# Substitutions in a minibinder against the ATP synthase epsilon chain

The target was the ATP synthase epsilon chain of Ignavigranum ruoffiae: MTETKKRFMRCEIITPQGLIYSHRVKSISLQSQNSGMTLLYNHMPIVTTVDIGVIKVIRVTDDKELPNYIAVNGGVLEMHDNVCTIVATYAIRARDIDDGAVLIEKQEAEAAAAAALSRKDVVAYKRAQLSLKRALNMLEVSKLKP

The starting binder, 82 residues long: MADFELMEFELKFLEKLAKEGDKEGFIRLAIKIMRKLQAEFEKRKGRKFSPKREESEEEATSIAERAMEILEKFQEKQEEEE

In silico complex, binder last:
């Protein structure tokens, strides 16, 4: 009996800085519209948004299906013909996250939120809260490094 | 060739789709624009040191920044709607 043909998708993540992820994968898991979703081989065509969170990818690389984790600051997704394209405002692999730098970003966002609240600047407050949400997400994702 | 004038038109159309609430059209166009930008960046990696390259980098960066602003506004609007 011959081996069955490999069943995989391609996952591509594009940011303004370029293509940050492009691999053959068995599954892609992410948050969309406040709920989790998992894309598998031959998933129906879909177009949706991607929430701030983590993208979990199971790569087809060797004997082990090692996960990759990518922090994403929001974006959009199109899946068809076993190619999943994600466009994100920012994305970084968990292993590339500098915890110290992100902690500073978190502290700066907290200070900005407090200052905006004190002077009743609603626009600055919302911006600071978004930055805080993104920094908190990156800190959580960095813990997934394997 | 600089296709940035076409991308500028596509950015205006992207904003129109967001205002009309055409989610699927918006997402497909946003992905199309970003694929074009990525392809332009890849082409320029093979070219070095010219005044034309510097101008092109500024235009591509400007388009990317504007596209991201539009996308972020789109996502904020989606979060406000239930």

The target's site was mostly a sheet, bearing Ile14, Val47, Thr49, Val76, Glu78, Thr85 and Val87, bordered by loop residues Pro16, Gly74 and Thr89 and helical Arg134. The binder's second and third helices lay across it. All structures and outcomes here were computed by a model, and none was verified by measurement.

## Trial 1: Met34 to Phe

Binder Met34, on helix 2, packed against target Ile14, Pro16 and Val87. In simulations of the complex, the Phe variant was predicted to bind more favorably than the starting design and became the running best. The ring kept those contacts and added target Thr15, probably covering this nonpolar patch more fully.

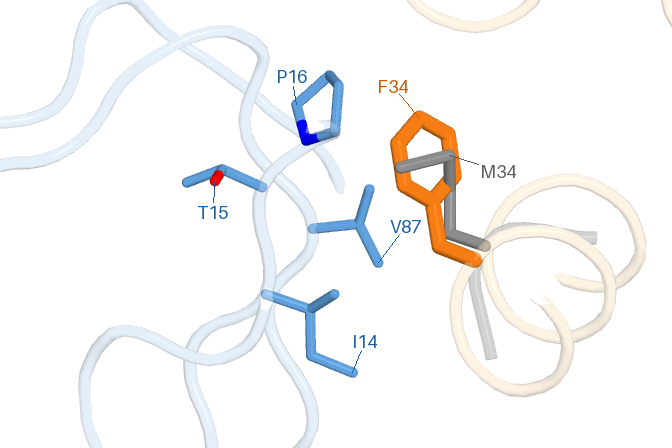
Met34 to Phe beside target Ile14, Thr15, Pro16 and Val87, with the old side chain gray, the new one orange and target residues blue. Throughout, dashed lines are the polar contacts of just the one model drawn; the discussion ignores those that don't recur across predictions.

## Trial 2: Arg28 to Asn and Arg35 to Ile

On helix 2, Arg28 touched target Val47 and formed a salt bridge with target Glu78; Arg35 touched target Ile14 and hydrogen-bonded to target Thr85. Taken together, the substitutions were predicted to disfavor binding strongly. The model could not place the variant reliably. Losing both long, positive side chains may have been responsible, but neither was isolated.

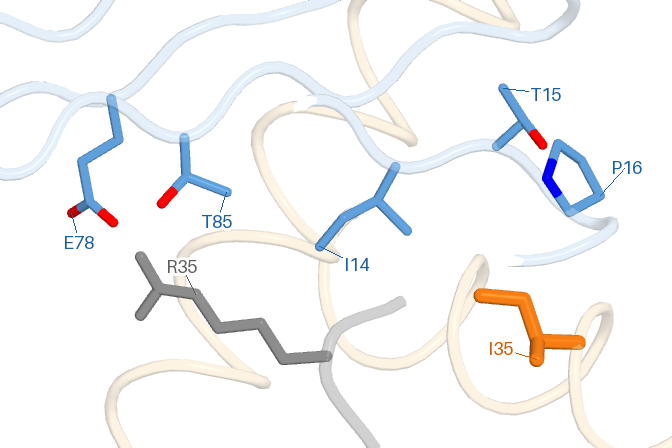
Arg35 to Ile, overlaid on the earlier pose, near target Ile14, Glu78 and Thr85.

## Trial 3: Gln75 to Leu

Gln75, on helix 3, lay against target Gly74 and hydrogen-bonded to its backbone. Computed against the running best, the outcome was positive for binding, and Leu75 was kept. Leucine packed on target Thr49, Gly74 and Gly75, while binder Leu71 reached target Val76. Glycines leave backbone open to close packing, which plausibly outweighed the lost hydrogen bonds here and at binder Glu72, and Phe34's lost contact with target Ile14.

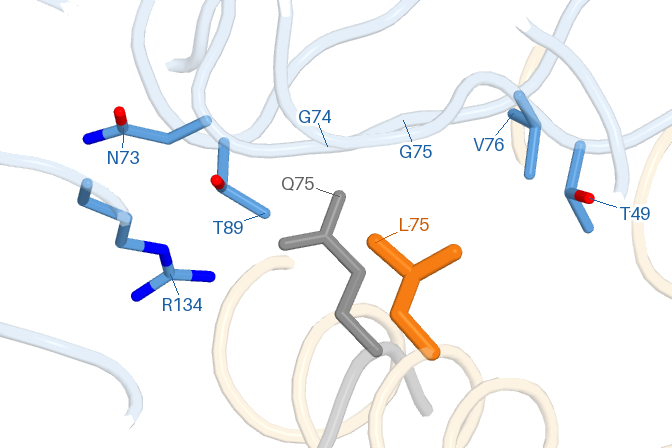
Gln75 to Leu beside target Thr49, Gly74 and Gly75.

## Trial 4: Glu72 to Val

Glu72, on helix 3, rested on target Thr89. Binding-wise, the Val variant was predicted to be essentially unchanged, and it was not kept. The shorter valine only grazed that threonine, suggesting that the contact contributed little.

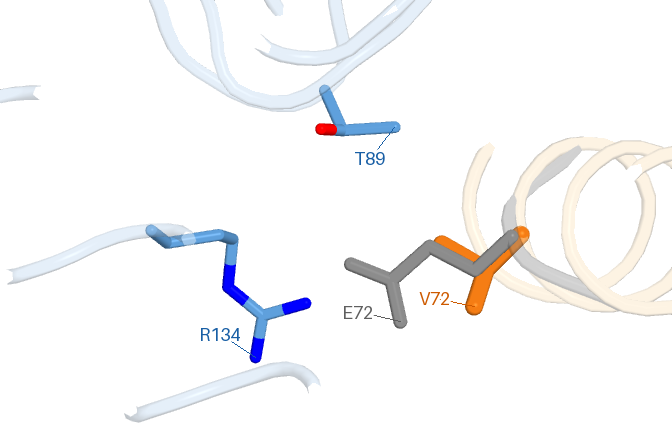
Glu72 to Val near target Thr89 and Arg134.

## Trial 5: Glu72 to Ile

Glu72, against target Thr89, next became isoleucine. With Ile72 in place, the modelled binder roughly matched the running best. Isoleucine maintained the packing, but a nonpolar surface here brought no evident advantage, and Glu72 stayed.

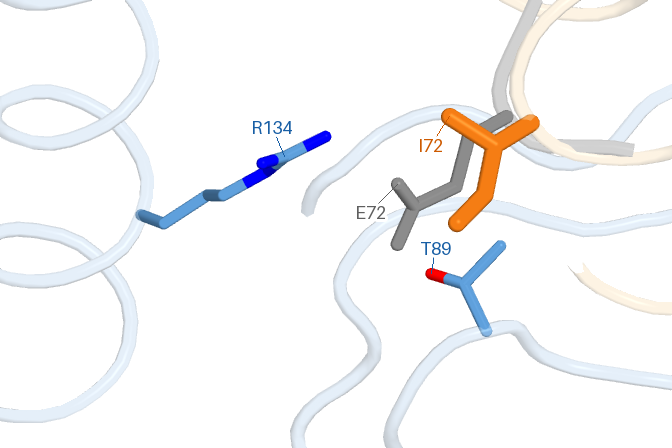
Glu72 to Ile near target Thr89 and Arg134.

## Trial 6: Phe34 to Met and Arg35 to Met

Phe34 packed on target Pro16 and Val87; Arg35 contacted target Ile14 and Thr85 and formed a salt bridge with target Glu12. In simulations, the variant was predicted to bind about as favorably as the running best, which stood. Met34 touched target Ile14 and Val87, while Met35 made only faint contact. Binder Gln38 gained packing on target Gly18 and a hydrogen bond to the target's Leu19 backbone, perhaps offsetting the losses.

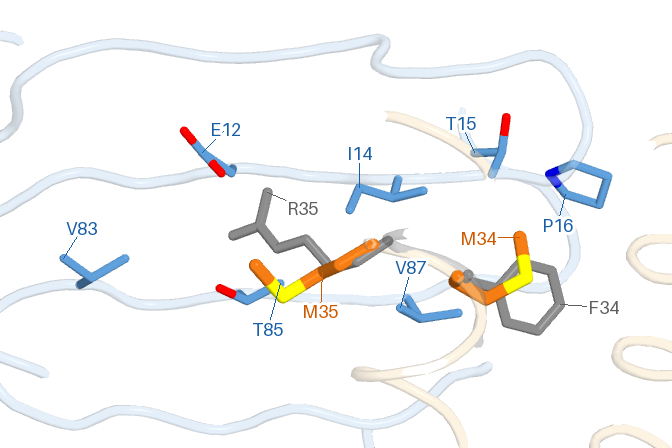
Phe34 to Met and Arg35 to Met near target Glu12, Ile14, Pro16, Thr85 and Val87.

## Trial 7: Glu72 to Leu

Glu72, the neighbor of target Thr89, was replaced by leucine. Taken on its own, this appeared binding-neutral in the model and was set aside. Leucine also packed on the threonine, so the position seemed largely indifferent to charge or branching.

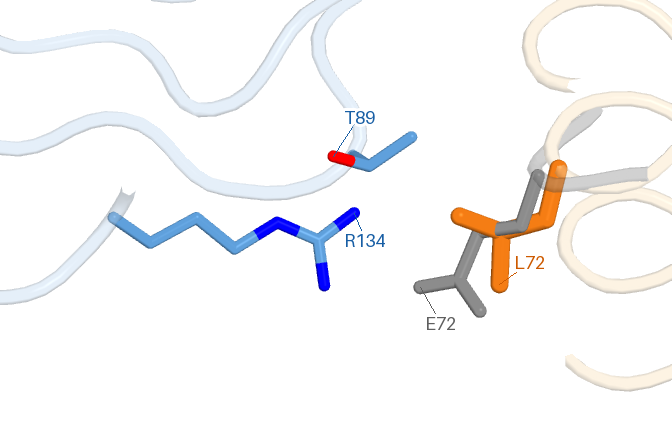
Glu72 to Leu near target Thr89 and Arg134.

## Trial 8: Phe34 to Leu and Leu75 to Gln

Phe34 sat on target Pro16 and Val87, and Leu75 on target Thr49, Gly74 and Gly75. The computed outcome was strongly negative for binding relative to the running best. Leu34 retained both partners, but Gln75 held only target Gly74, and binder Leu71 left target Val76. Reversing trial 3 probably contributed, despite new contacts elsewhere; losing the ring may have added to the cost.

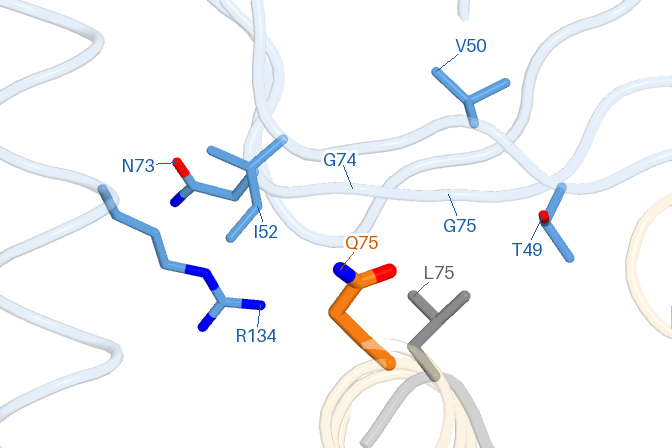
Leu75 to Gln near target Thr49, Gly74 and Gly75.

## Trial 9: Arg35 to Met and Leu75 to Met

Arg35 engaged target Glu12, Ile14 and Thr85, while Leu75 covered target Thr49, Gly74 and Gly75. Binding-wise, the variant was predicted to be impaired. Met35 lost the polar bonds, and Met75 kept the glycines but not the threonine. The Gln38 contacts of trial 6 returned and binder Glu76 paired with target Arg127, apparently without compensating. Neither substitution could be blamed alone.

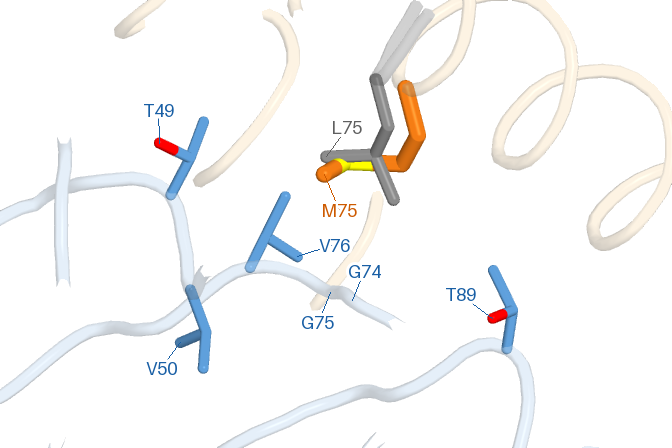
Leu75 to Met near target Thr49, Gly74 and Gly75.

## Trial 10: Ile31 to Phe

Ile31, on helix 2, sat centrally on target Val76, Leu77, Glu78, Thr85 and Val87. With Phe31 in place, the modelled binder underperformed the running best. The ring touched the same residues, but binder Arg35 switched from target Glu12 to Glu78, Arg28 lost its salt bridge, and Phe34 left target Pro16. The extra bulk likely disturbed its neighbors.

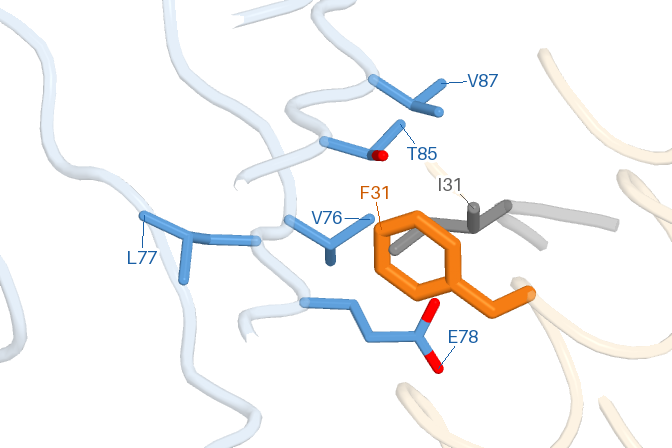
Ile31 to Phe over target Val76, Leu77, Glu78, Thr85 and Val87.

## Trial 11: Ala30 to Leu and Met68 to Gly

Ala30, on helix 2, had no lasting target contact; Met68, on helix 3, packed on target Pro16 and Thr89. In simulations, the variant was predicted to bind more favorably than the running best, and both substitutions were carried forward. Leu30 brushed target Val76 and Val87, and Gly68 barely reached Met68's former partners. However, binder Phe34 regained target Ile14, and Leu71 gained target Val87 and Ala88. Redistributing bulk may have seated the helices better, although binder Arg35 left target Ile14 and binder Glu79 lost a salt bridge with target Lys133.

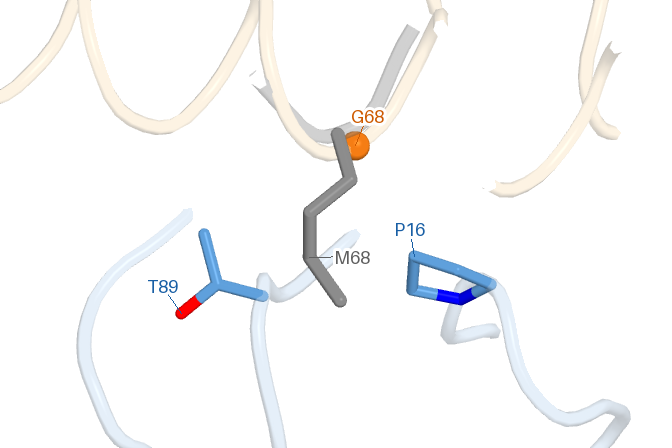
Met68 to Gly near target Pro16 and Thr89.

## Trial 12: Phe9 to Lys and Ile31 to Val

Phe9, on helix 1, made no steady contact, whereas Ile31 spanned target Val76, Leu77, Glu78, Thr85 and Val87. Taken together, the substitutions appeared binding-neutral in the model and were not kept. Lys9 also stayed clear. Val31 retained only target Glu78 and Thr85, but binder Leu30 settled onto target Val87, possibly making up the difference.

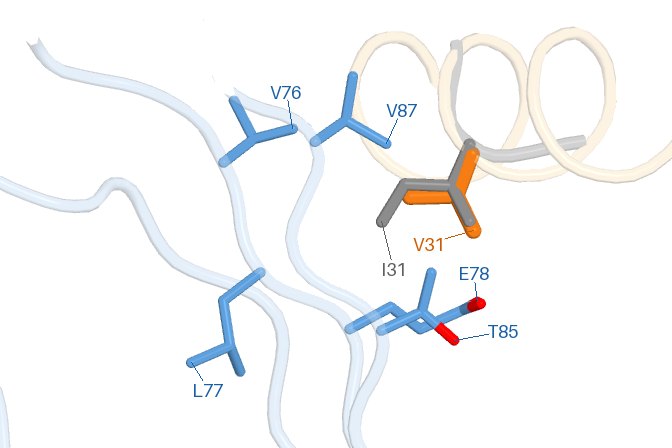
Ile31 to Val over target Val76, Leu77, Glu78, Thr85 and Val87.

## Trial 13: Phe41 to Arg

Phe41, on helix 2, did not consistently touch the target. Computed against the running best, the outcome was flat for binding, and Phe41 remained. Arginine hydrogen-bonded to the backbone of target Pro16, but such peripheral bonds compete with water and may yield little.

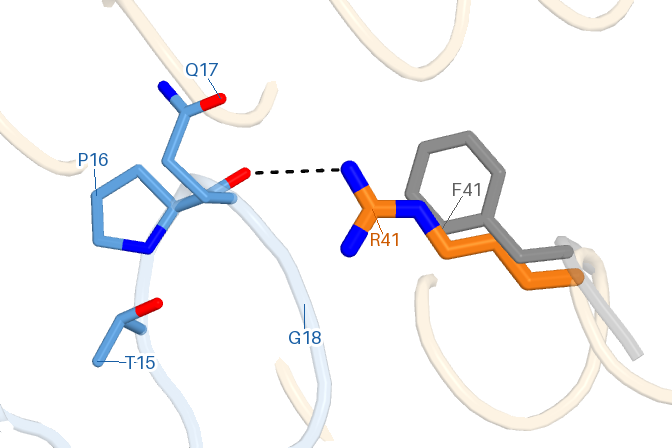
Phe41 to Arg near target Thr15, Pro16, Gln17 and Gly18.

## Trial 14: Phe34 to Gln and Gly68 to Tyr

Phe34 covered target Ile14, Thr15, Pro16 and Val87, while Gly68 skimmed target Pro16 and Thr89. Binding-wise, the variant was predicted to be severely impaired. No dependable arrangement of the complex emerged. A polar amide on the nonpolar patch, a large ring in glycine's space, or both could have been the cause.

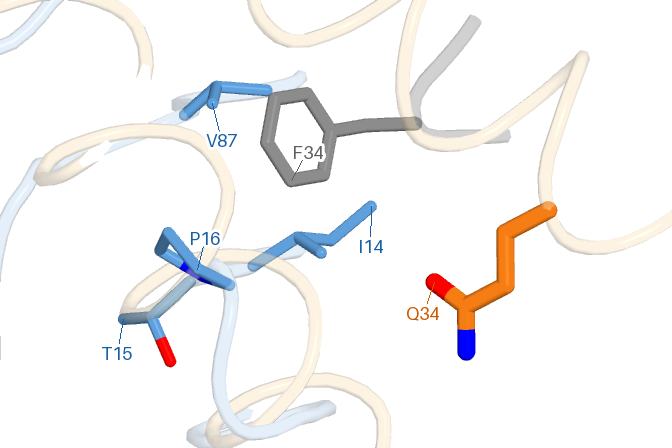
Phe34 to Gln, overlaid on the earlier pose, near target Ile14, Thr15, Pro16 and Val87.

## Trial 15: Ile31 to Val

Ile31, which spanned target Val76 through Glu78, Thr85 and Val87, was now shortened alone. With Val31 in place, the modelled binder about matched the running best, and Ile31 was retained. The contacts shifted as in trial 12, with Leu30 again taking up target Val87. A smaller residue thus seemed tolerable, at least beside Leu30.

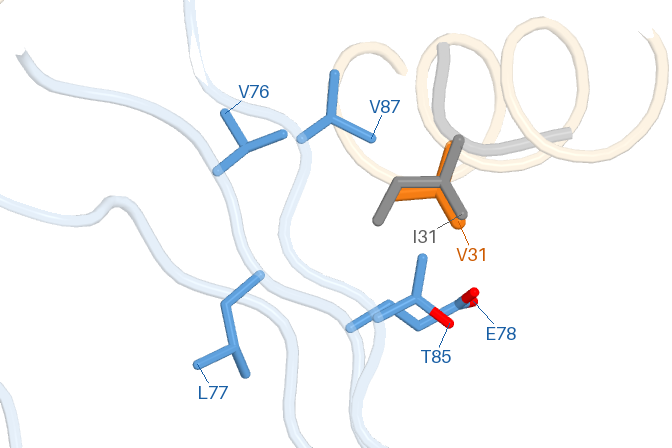
Ile31 to Val, made alone, over target Val76, Leu77, Glu78, Thr85 and Val87.

## Trial 16: Leu75 to Ser and Glu82 to Gln

Leu75 packed on target Gly74 and Gly75, and the terminal Glu82 grazed target Asn34. In simulations, the variant was predicted to bind about as favorably as the running best, which stood. Ser75 made only light contacts, but Gln82 hydrogen-bonded to target Asn34 and Asp51. Binder Phe74 and Gln78 also reached target Thr49, and binder Glu79 reached target Leu130. These gains may have replaced leucine's packing.

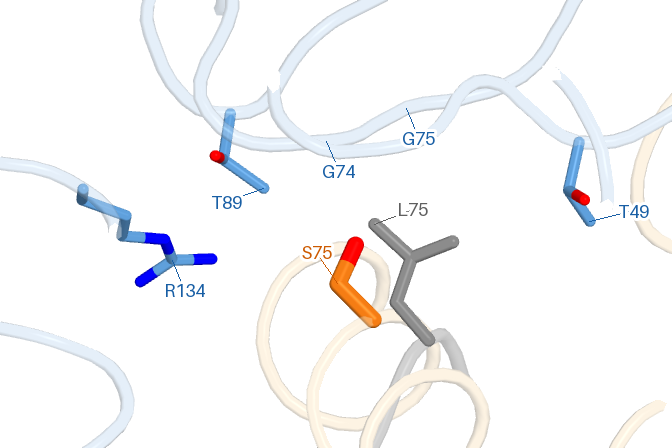
Leu75 to Ser near target Gly74, Gly75, Thr89 and Arg134.

## Trial 17: Arg35 to Lys

Arg35 hydrogen-bonded to target Thr85. Taken on its own, Arg35 to Lys appeared binding-neutral in the model and was not adopted. Lysine preserved the charge and packed on the threonine instead, suggesting that the hydrogen bond was dispensable.

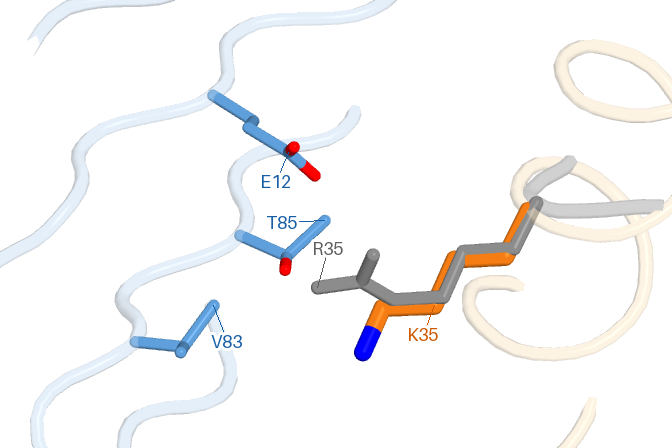
Arg35 to Lys near target Glu12, Val83 and Thr85.

## Trial 18: Lys48 to Pro

Lys48, in a binder loop, had no persistent target contact. The computed outcome was flat for binding, and the running best stood. Proline likewise stayed off the target, and the loop presumably accommodated its rigidity.

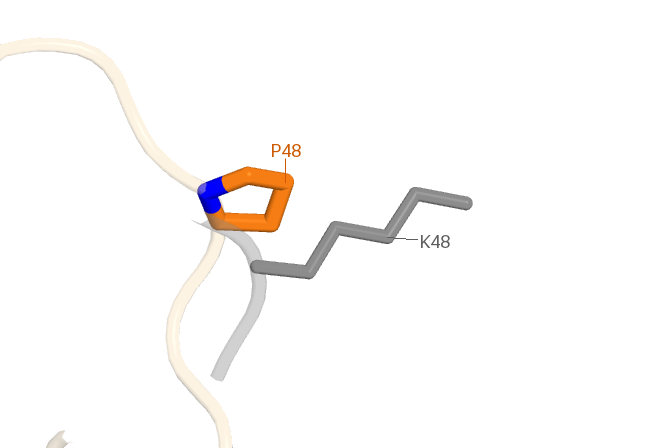
Lys48 to Pro, with no target residue close enough to show.

## The final design and the target's preferences

The overall best came from trial 11 and carried Ala30 to Leu, Met34 to Phe, Met68 to Gly and Gln75 to Leu: MADFELMEFELKFLEKLAKEGDKEGFIRLLIKIFRKLQAEFEKRKGRKFSPKREESEEEATSIAERAGEILEKFLEKQEEEE

It was predicted to bind far better than the starting design, with a confidently modelled interface.

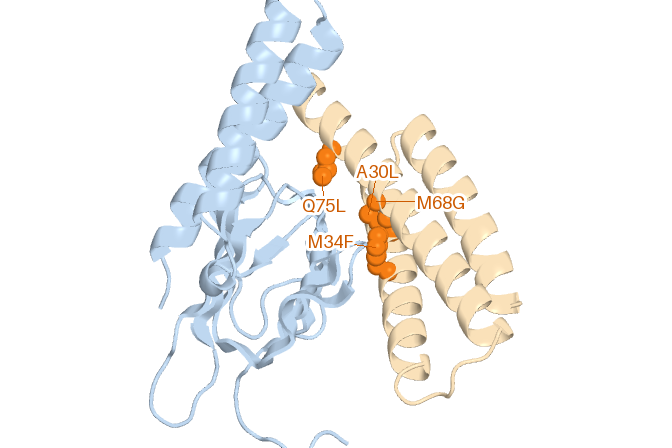
The final complex, with the target pale blue, the binder pale orange and side chains that differ from the start as orange spheres.

The predictions favored nonpolar side chains fitted to the target's sheet. On helix 2, that meant Ile27 against target Val47, Thr48 and Val76, isoleucine or valine at the central position 31, and phenylalanine at 34 over target Ile14, Pro16 and Val87. On helix 3, Leu71 covered target Val87 through Thr89, and leucine was preferred to glutamine at 75, over the target's glycines, though serine was tolerated alongside Gln82. Leu30 and Gly68 were favored as a pair.

Around this core, Arg28 paired with target Glu78, position 35 accepted arginine or lysine, and position 72 tolerated glutamate or aliphatic residues. The predictions argued against an aromatic ring at 31, against replacing both arginines with shorter neutral residues, against combining Gln34 with Tyr68, and against pairing Leu34 with Gln75 or Met35 with Met75.